Engineer: Which surface of the target, a PqqD family protein from Streptomyces, does this nanobody cover?

Target: MGAKIQRSFDVRTDVATGSVLLVKGLDAYELDGVGAKVWTLCDGSNDVDQIADIVSSEYQVDRGVVLNDVTAFVASMLKAGLLEG

Starting nanobody: QVQLVESGGGLVQAGGSLKVSCAASGRSILFLNLAWFRQAPGKEREFVSGIGTSGRTKYADSVKGRFTISRDNTKNTVSLQMDSLKPEDTAVYYCAADLLRGGISRDPEEYDYWGQGTQVTVSS

Here is the predicted structure of the unmutated complex.
């Protein structure tokens, strides 16, 4: 069981249909598609395994593949200070 | 690691059509922004087209209306259909990938993974 992943409190979020703009300090990030989906799931309720389950089901992609991709995505966002877990 | 391998390049007469494809291996393209760049002799590598994880696309002005980018997450490929080809489209075409650095970038330095390129030659 892994840590529950949540969005950092100092990230401003602007949500549009199918995309998300994230602002932290002077940095801006735009997410769409599966990246935006994972961002919305990082609400303190889910660990990486749970996110992978949801994404695998929704996008109909092998869970093992999705788990690898979600893990890498979450890791890079944690490193950027956009997520906490 | 992702490996990108382009294919489908060749010689075609002006006005013709050609489809180039890029096969990814080592990981899924599900979380990758994907793009095609091209480089003609003596010129800098330039953006041609990109496609995000949502399927949203961008095109260089010089190719709008003639080129169509597509992605197939189940085959792990990205493709570029090139119609109404002109001699100025002659270049080595490169597939590039970026792990979620925001939206589709026109800047080649924003892409971490590159294929070896495939030559497209358009004769008069």
């Amino acid at each position: 069981m892994g840590a529950k992943i949540q969005r950092s409190f100092d990230v401003r979020t602007d949500v549009a249909t199918g995309s998300v703009l994230l602002v932290k300090g002077l940095d801006a990030y735009e997410l769409d598609g599966v990246g935006a989906k994972v961002w919305t799931l990082c609400d303190g309720s889910n660990d990486v395994d749970q996110i992978a389950d949801i994404v695998s089901s929704e996008y109909q992609v092998d869970r093992g593949v999705v788990l690898n991709d979600v893990t890498a995505f979450v890791a890079s966002m944690l490193k950027a200070g956009l997520l906490e877990g | 690691q992702v490996q990108l391998v382009e294919s489908g390049g060749g010689l075609v007469q002006a006005g013709g059509s050609l489809k180039v494809s890029c096969a990814a291996s080592g990981r899924s393209i599900l979380f990758l922004n994907l793009a095609w760049f091209r480089q003609a002799p003596g010129k800098e590598r330039e953006f041609v087209s990109g496609i995000g994880t949502s399927g949203r696309t961008k095109y260089a002005d010089s190719v709008k209306g003639r080129f169509t980018i597509s992605r197939d997450n189940t085959k792990n490929t990205v493709s570029l259909q090139m119609d109404s080809l002109k001699p100025e489209d002659t270049a080595v075409y490169y597939c590039a990938a970026d792990l979620l650095r925001g939206g589709i970038s026109r800047d080649p330095e924003e892409y971490d993974y590159w294929g070896q390129g495939t030559q497209v030659t358009v004769s008069s």

Analyst: It covers a hydrophobic patch on helices and an acidic stretch of strand and loop. All structures and outcomes here are computed, not measured. With each chain numbered sequentially, binder Phe31 in CDR1 nestles among target Val34, Val38, Asp69, Val70 and Phe73. In CDR2, Thr53 and Ser54 hydrogen-bond to target Asp32, and Arg56 forms a salt bridge with target Glu30.

Engineer: The first trial changes binder leucine 30 to proline, serine 54 to histidine and leucine 100 to phenylalanine. What happens?

Analyst: The calculation disfavors it. The leucines originally touch target Val34 and Phe73, respectively, and the serine bonds to target Asp32. The variant has no reliable placement, so the cause is unclear.

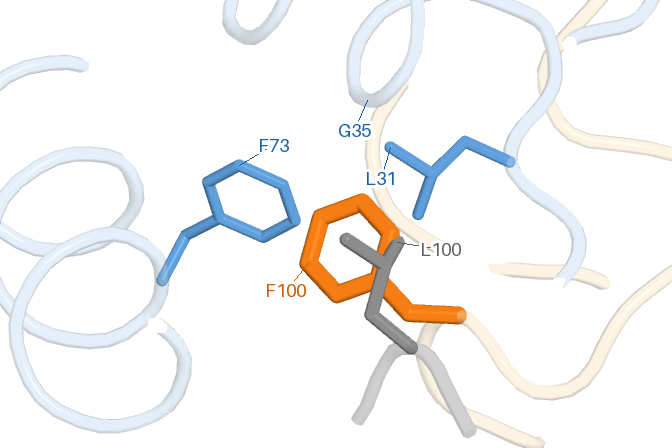
Leucine 100 to phenylalanine, old side chain gray and new orange, with target Leu31, Gly35 and Phe73 in blue. Each close-up shows one of several predicted models, with close polar atoms joined by dashes; the description keeps to bonds found in a majority of the models.

Engineer: What about leucine 30 to isoleucine, leucine 100 to asparagine and glycine 102 to proline?

Analyst: Also disfavored against the start. Its pose is uncertain, but polar asparagine may suit target Phe73 less well than leucine does.

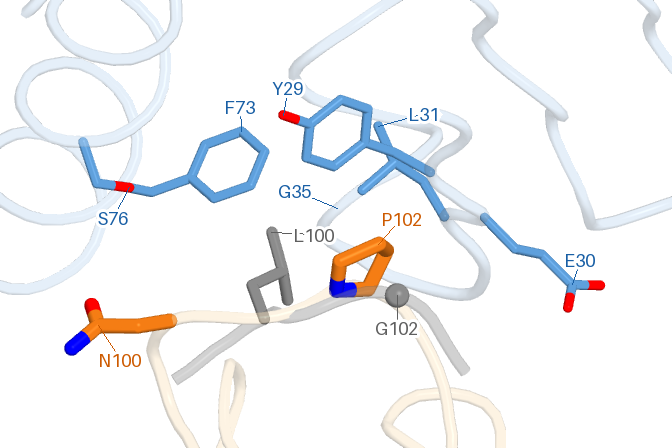
Leucine 100 to asparagine and glycine 102 to proline, overlaid on the earlier pose, with target Glu30 and Phe73.

Engineer: And asparagine 33 to lysine, threonine 53 to arginine and arginine 101 to asparagine?

Analyst: This set is favored and becomes the current lead. Arg53 makes a salt bridge with target Asp32 and reaches target Phe73. In CDR3, Asn101 bonds to the backbone of target Glu30, where arginine had no stable contact. Binder Leu99 gains target Ala72, Ser54 loses a hydrogen bond, and position 33 stays unengaged. No edit can take sole credit.

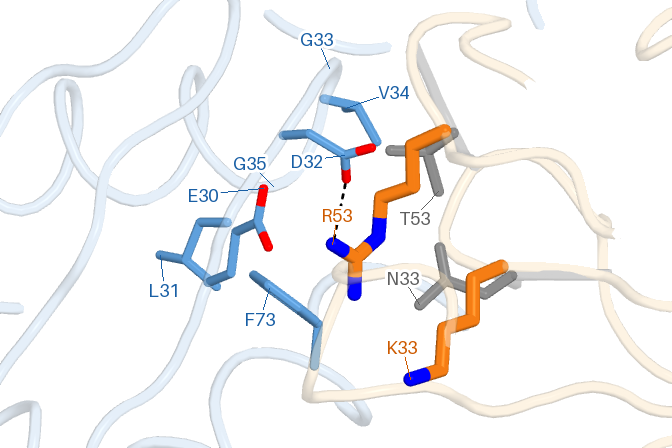
Threonine 53 to arginine and asparagine 33 to lysine, with target Asp32 and Phe73.

Engineer: From there, leucine 34 to methionine, arginine 53 to threonine and aspartate 107 to arginine?

Analyst: The combination is disfavored. No dependable pose emerges, though of the replaced residues only Arg53 steadily touches the target.

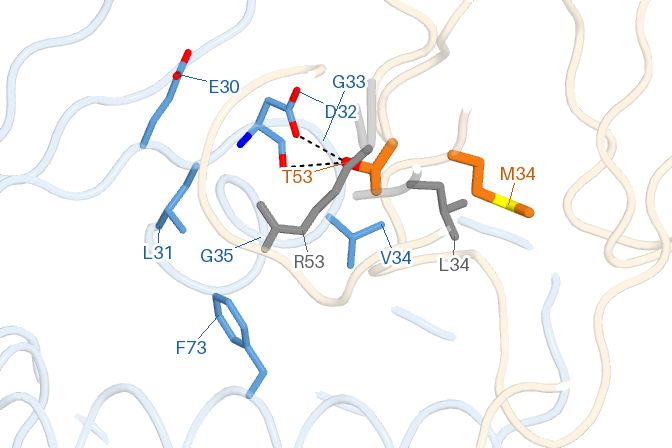
Arginine 53 to threonine and leucine 34 to methionine, with target Asp32 and Phe73.

Engineer: What does arginine 53 to threonine do alone?

Analyst: It is disfavored by the calculation. Threonine still hydrogen-bonds to target Asp32, but gives up the salt bridge and the contact with target Phe73. Binder Ser54 and Leu99 each lose a contact too. Arginine's charge and reach probably both help.

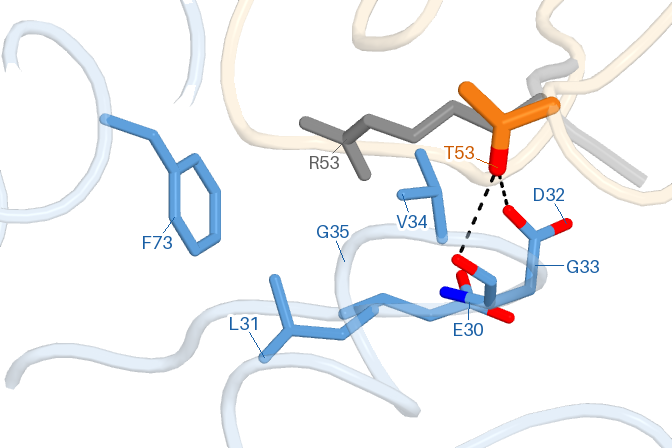
Arginine 53 to threonine, with target Asp32 and Phe73.

Engineer: And arginine 53 to threonine with asparagine 101 to proline and glycine 103 to arginine?

Analyst: Disfavored again. The placement is unresolved, but proline cannot donate a hydrogen bond to the target backbone as Asn101 does.

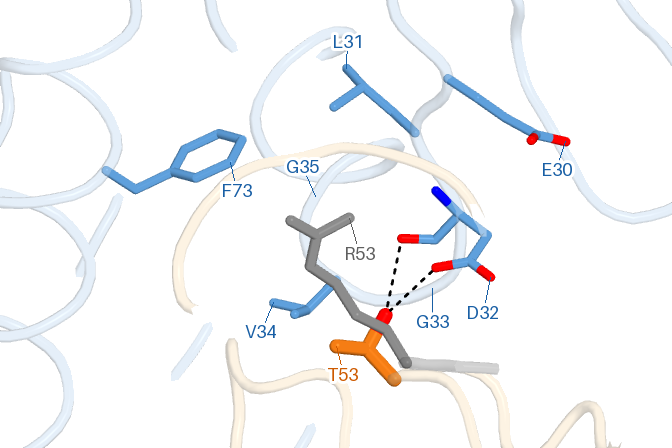
Arginine 53 to threonine, with target Glu30 and Asp32.

Engineer: How about just arginine 53 to serine?

Analyst: The calculation disfavors that. New contacts are uncertain, though short, neutral serine cannot supply the salt bridge to target Asp32.

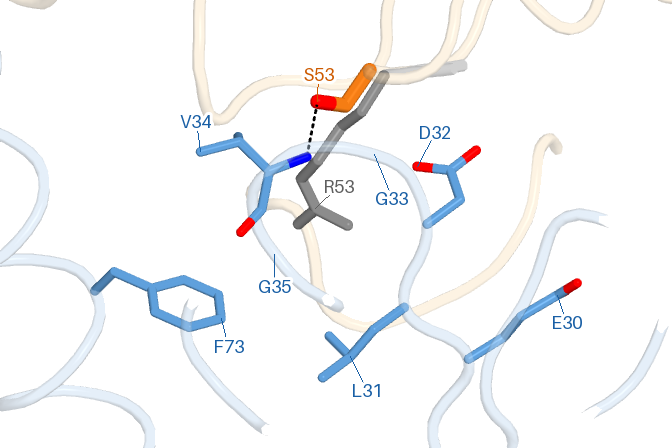
Arginine 53 to serine, with target Asp32 and Phe73.

Engineer: Next, phenylalanine 31 to serine, leucine 99 to phenylalanine and glycine 103 to arginine?

Analyst: Strongly disfavored. The variant cannot be placed reliably. Removing the Phe31 ring plausibly leaves the hydrophobic patch unfilled, although that edit is not isolated.

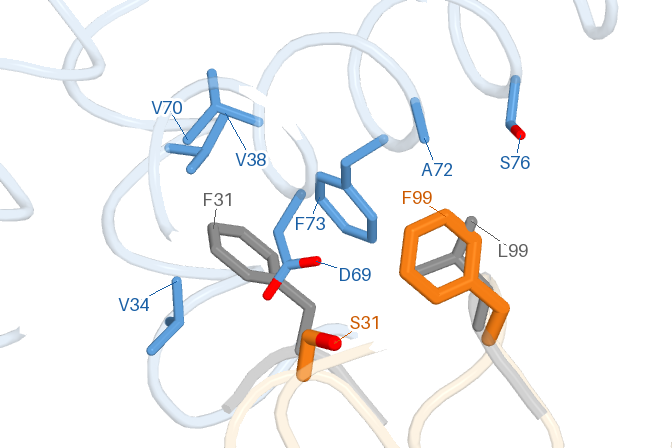
Phenylalanine 31 to serine and leucine 99 to phenylalanine, with target Val34, Val38 and Phe73.

Engineer: And glycine 103 to histidine alone?

Analyst: The calculation strongly favors it, making this the current lead. Like glycine, histidine at this CDR3 position only grazes target Glu30, so its contacts do not explain the gain.

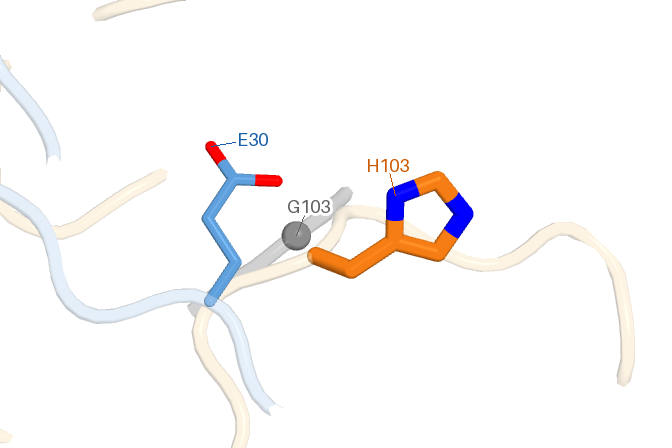
Glycine 103 to histidine, with target Glu30.

Engineer: Now arginine 53 to threonine, leucine 100 to serine and asparagine 101 to leucine?

Analyst: That is heavily disfavored. In the current lead, Leu100 rests against target Tyr29, Ser76, Met77 and Leu82; serine holds none of them. Leu101 keeps target Tyr29 but loses the bonds to the target backbone at Ala28 and Glu30. The Arg53 salt bridge also goes, and new contacts from binder Leu30 and Ser54 apparently cannot compensate.

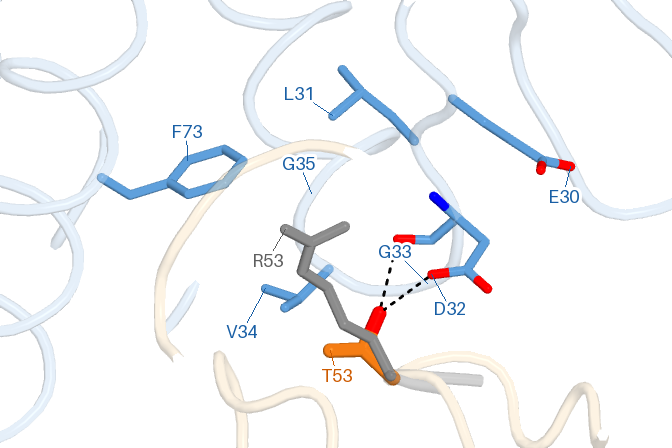
Arginine 53 to threonine, with target Asp32 and Val34.

Engineer: What of phenylalanine 31 to tyrosine, leucine 99 to phenylalanine and histidine 103 to lysine?

Analyst: Disfavored by a wide margin, with no trustworthy pose. Tyrosine's hydroxyl may fit poorly among the target's valines, or losing His103 may matter.

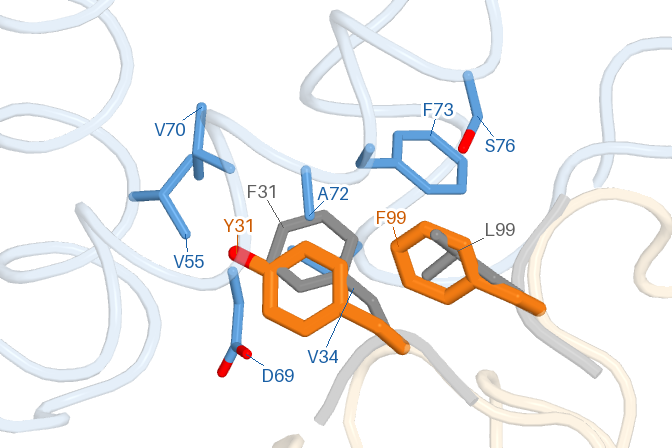
Phenylalanine 31 to tyrosine and leucine 99 to phenylalanine, with target Val34, Val70 and Phe73.

Engineer: Then serine 28 to histidine, arginine 53 to isoleucine and glycine 102 to lysine?

Analyst: The calculation sharply disfavors them. The original residues hydrogen-bond to target Asp69, Asp32 and Glu30, respectively. With the new arrangement uncertain, any could account for the drop.

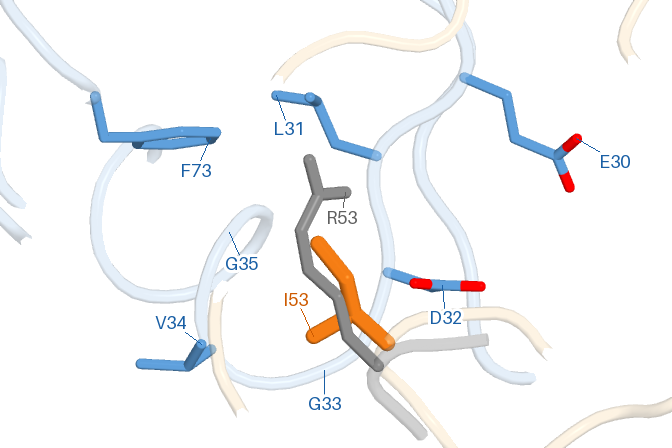
Arginine 53 to isoleucine, with target Glu30 and Asp32.

Engineer: How do serine 28 to threonine, leucine 100 to methionine and asparagine 101 to aspartate fare?

Analyst: They are strongly disfavored. Thr28 still bonds to target Asp69, and Met100 trades target Leu82 for Ala80. Asp101 loses the bond to target Ala28, while binder Arg53 leaves target Phe73. Aspartate lacks asparagine's donor group and brings negative charge near target Glu30, which may contribute.

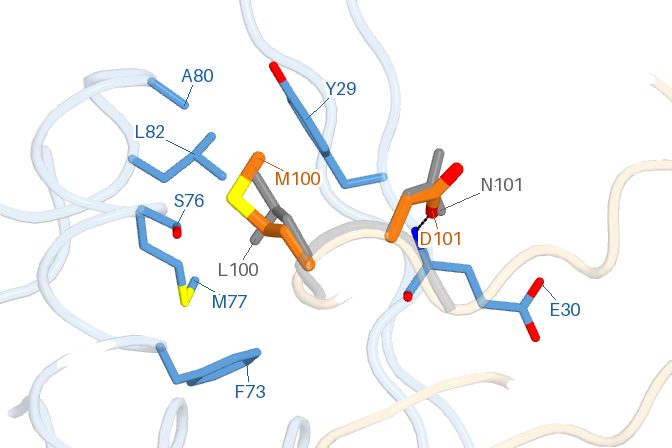
Leucine 100 to methionine and asparagine 101 to aspartate, with target Tyr29, Glu30 and Met77.

Engineer: And leucine 32 to alanine, leucine 99 to phenylalanine and glutamate 110 to alanine?

Analyst: These are favored, and all three enter the current lead. Binder positions 32 and 110 have no stable target contact before or after. Phe99 merely brushes target Phe73, whereas leucine lay against it and Ala72. Binder Arg53 and Leu100 also lose target Phe73 and Leu82, respectively, so the contacts leave this gain unexplained.

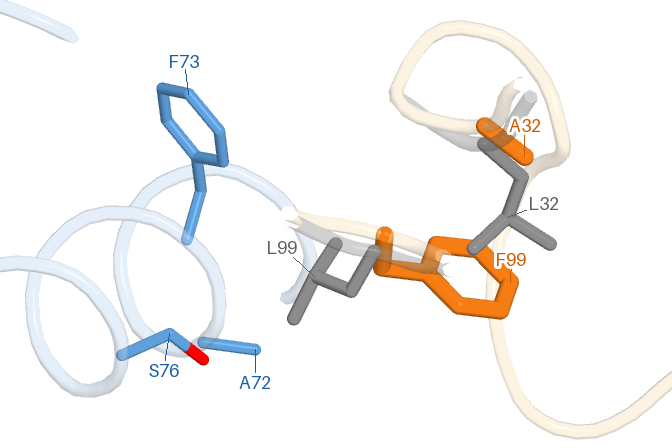
Leucine 99 to phenylalanine and leucine 32 to alanine, with target Ala72, Phe73 and Ser76.

Engineer: What about serine 28 to threonine, arginine 53 to serine and proline 108 to alanine?

Analyst: The calculation heavily disfavors this trial. The pose is unsettled, but losing the charge pair with target Asp32 is a likely contributor.

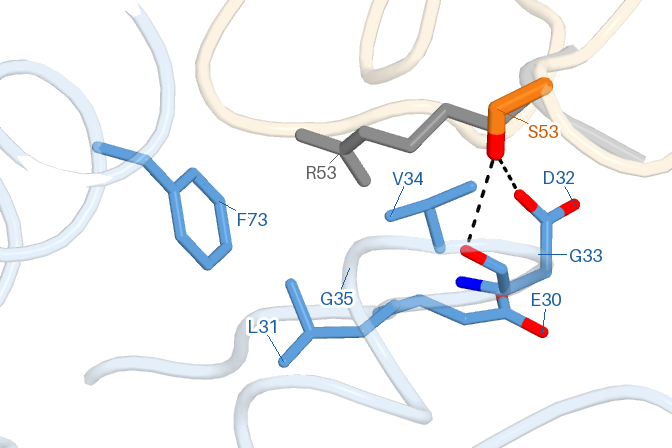
Arginine 53 to serine, with target Asp32 and Phe73.

Engineer: Arginine 53 to tryptophan, arginine 56 to lysine and phenylalanine 99 to valine?

Analyst: Strongly disfavored, and not reliably placed. Both salt-bridging arginines change: tryptophan has no charge for target Asp32, and lysine may reach target Glu30 less well.

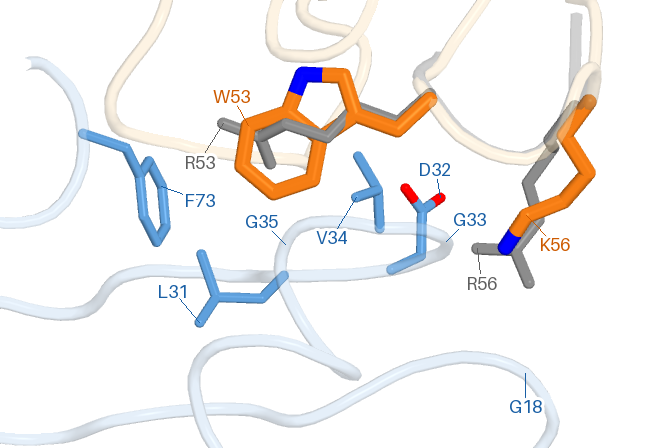
Arginine 53 to tryptophan and arginine 56 to lysine, with target Asp32 and Phe73.

Engineer: And phenylalanine 31 to tyrosine, arginine 53 to asparagine and phenylalanine 99 to threonine?

Analyst: This too is sharply disfavored. Without a credible pose, one can only suspect the cost of altering the hydrophobic anchor and a salt bridge together.

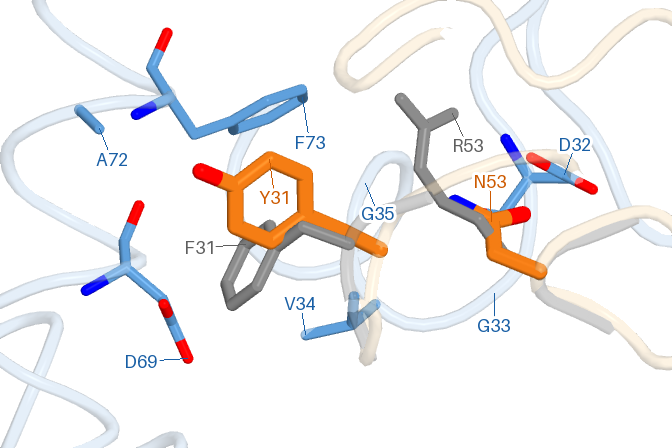
Phenylalanine 31 to tyrosine and arginine 53 to asparagine, overlaid on the earlier pose, with target Asp32, Val34 and Phe73.

Engineer: What follows from arginine 53 to threonine, phenylalanine 99 to glutamine and asparagine 101 to leucine?

Analyst: The calculation disfavors it by a large margin. Thr53 bonds to target Asp32 without a salt bridge, and Gln99 makes no lasting contact. Leu101 touches target Tyr29, Phe73 and Met77, but binder positions 101 and 102 lose their bonds to the target backbone. Extra hydrophobic contact seems a poor substitute for these polar links.

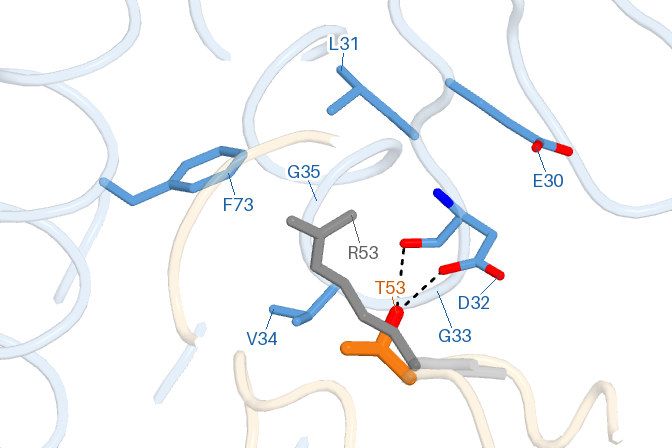
Arginine 53 to threonine, with target Glu30 and Asp32.

Engineer: Which design comes out best?

Analyst: The one carrying Ala32, Lys33, Arg53, Phe99, Asn101, His103 and Ala110. It is strongly favored over the start, with a confidently predicted interface.

Its sequence: QVQLVESGGGLVQAGGSLKVSCAASGRSILFAKLAWFRQAPGKEREFVSGIGRSGRTKYADSVKGRFTISRDNTKNTVSLQMDSLKPEDTAVYYCAADFLNGHISRDPEAYDYWGQGTQVTVSS

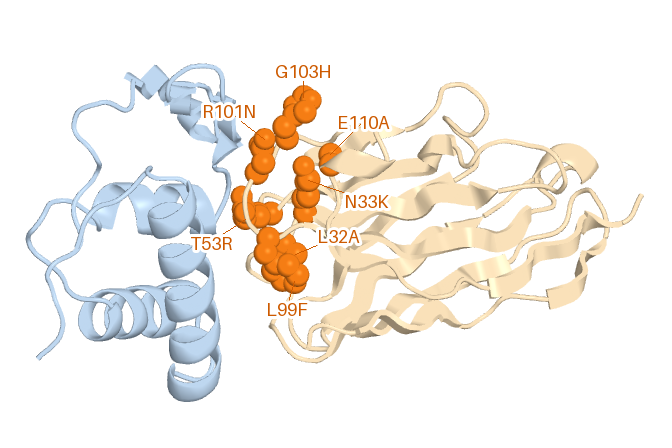
The final complex, target pale blue and binder pale orange, with side chains that differ from the start as orange spheres.

Engineer: So what does this target want from a binder?

Analyst: The predictions favor hydrophobic side chains on the helices: binder Phe31 among the target's valines and Phe73, Leu30 on target Val34, and Leu100 between target Ser76 and Tyr29. They favor arginines at 53 and 56 opposite target Asp32 and Glu30, with single edits supporting Arg53. Binder Asn101 and Gly102 hydrogen-bond to the target strand's backbone, while Ser28 and Ser54 bond to target Asp69 and Asp32. His103 is favored too, for unclear reasons. Avoid neutral residues at binder position 53 and, on the weaker evidence of combined edits, polar groups at 31 or 100 and side chains at 101 that cannot donate a hydrogen bond.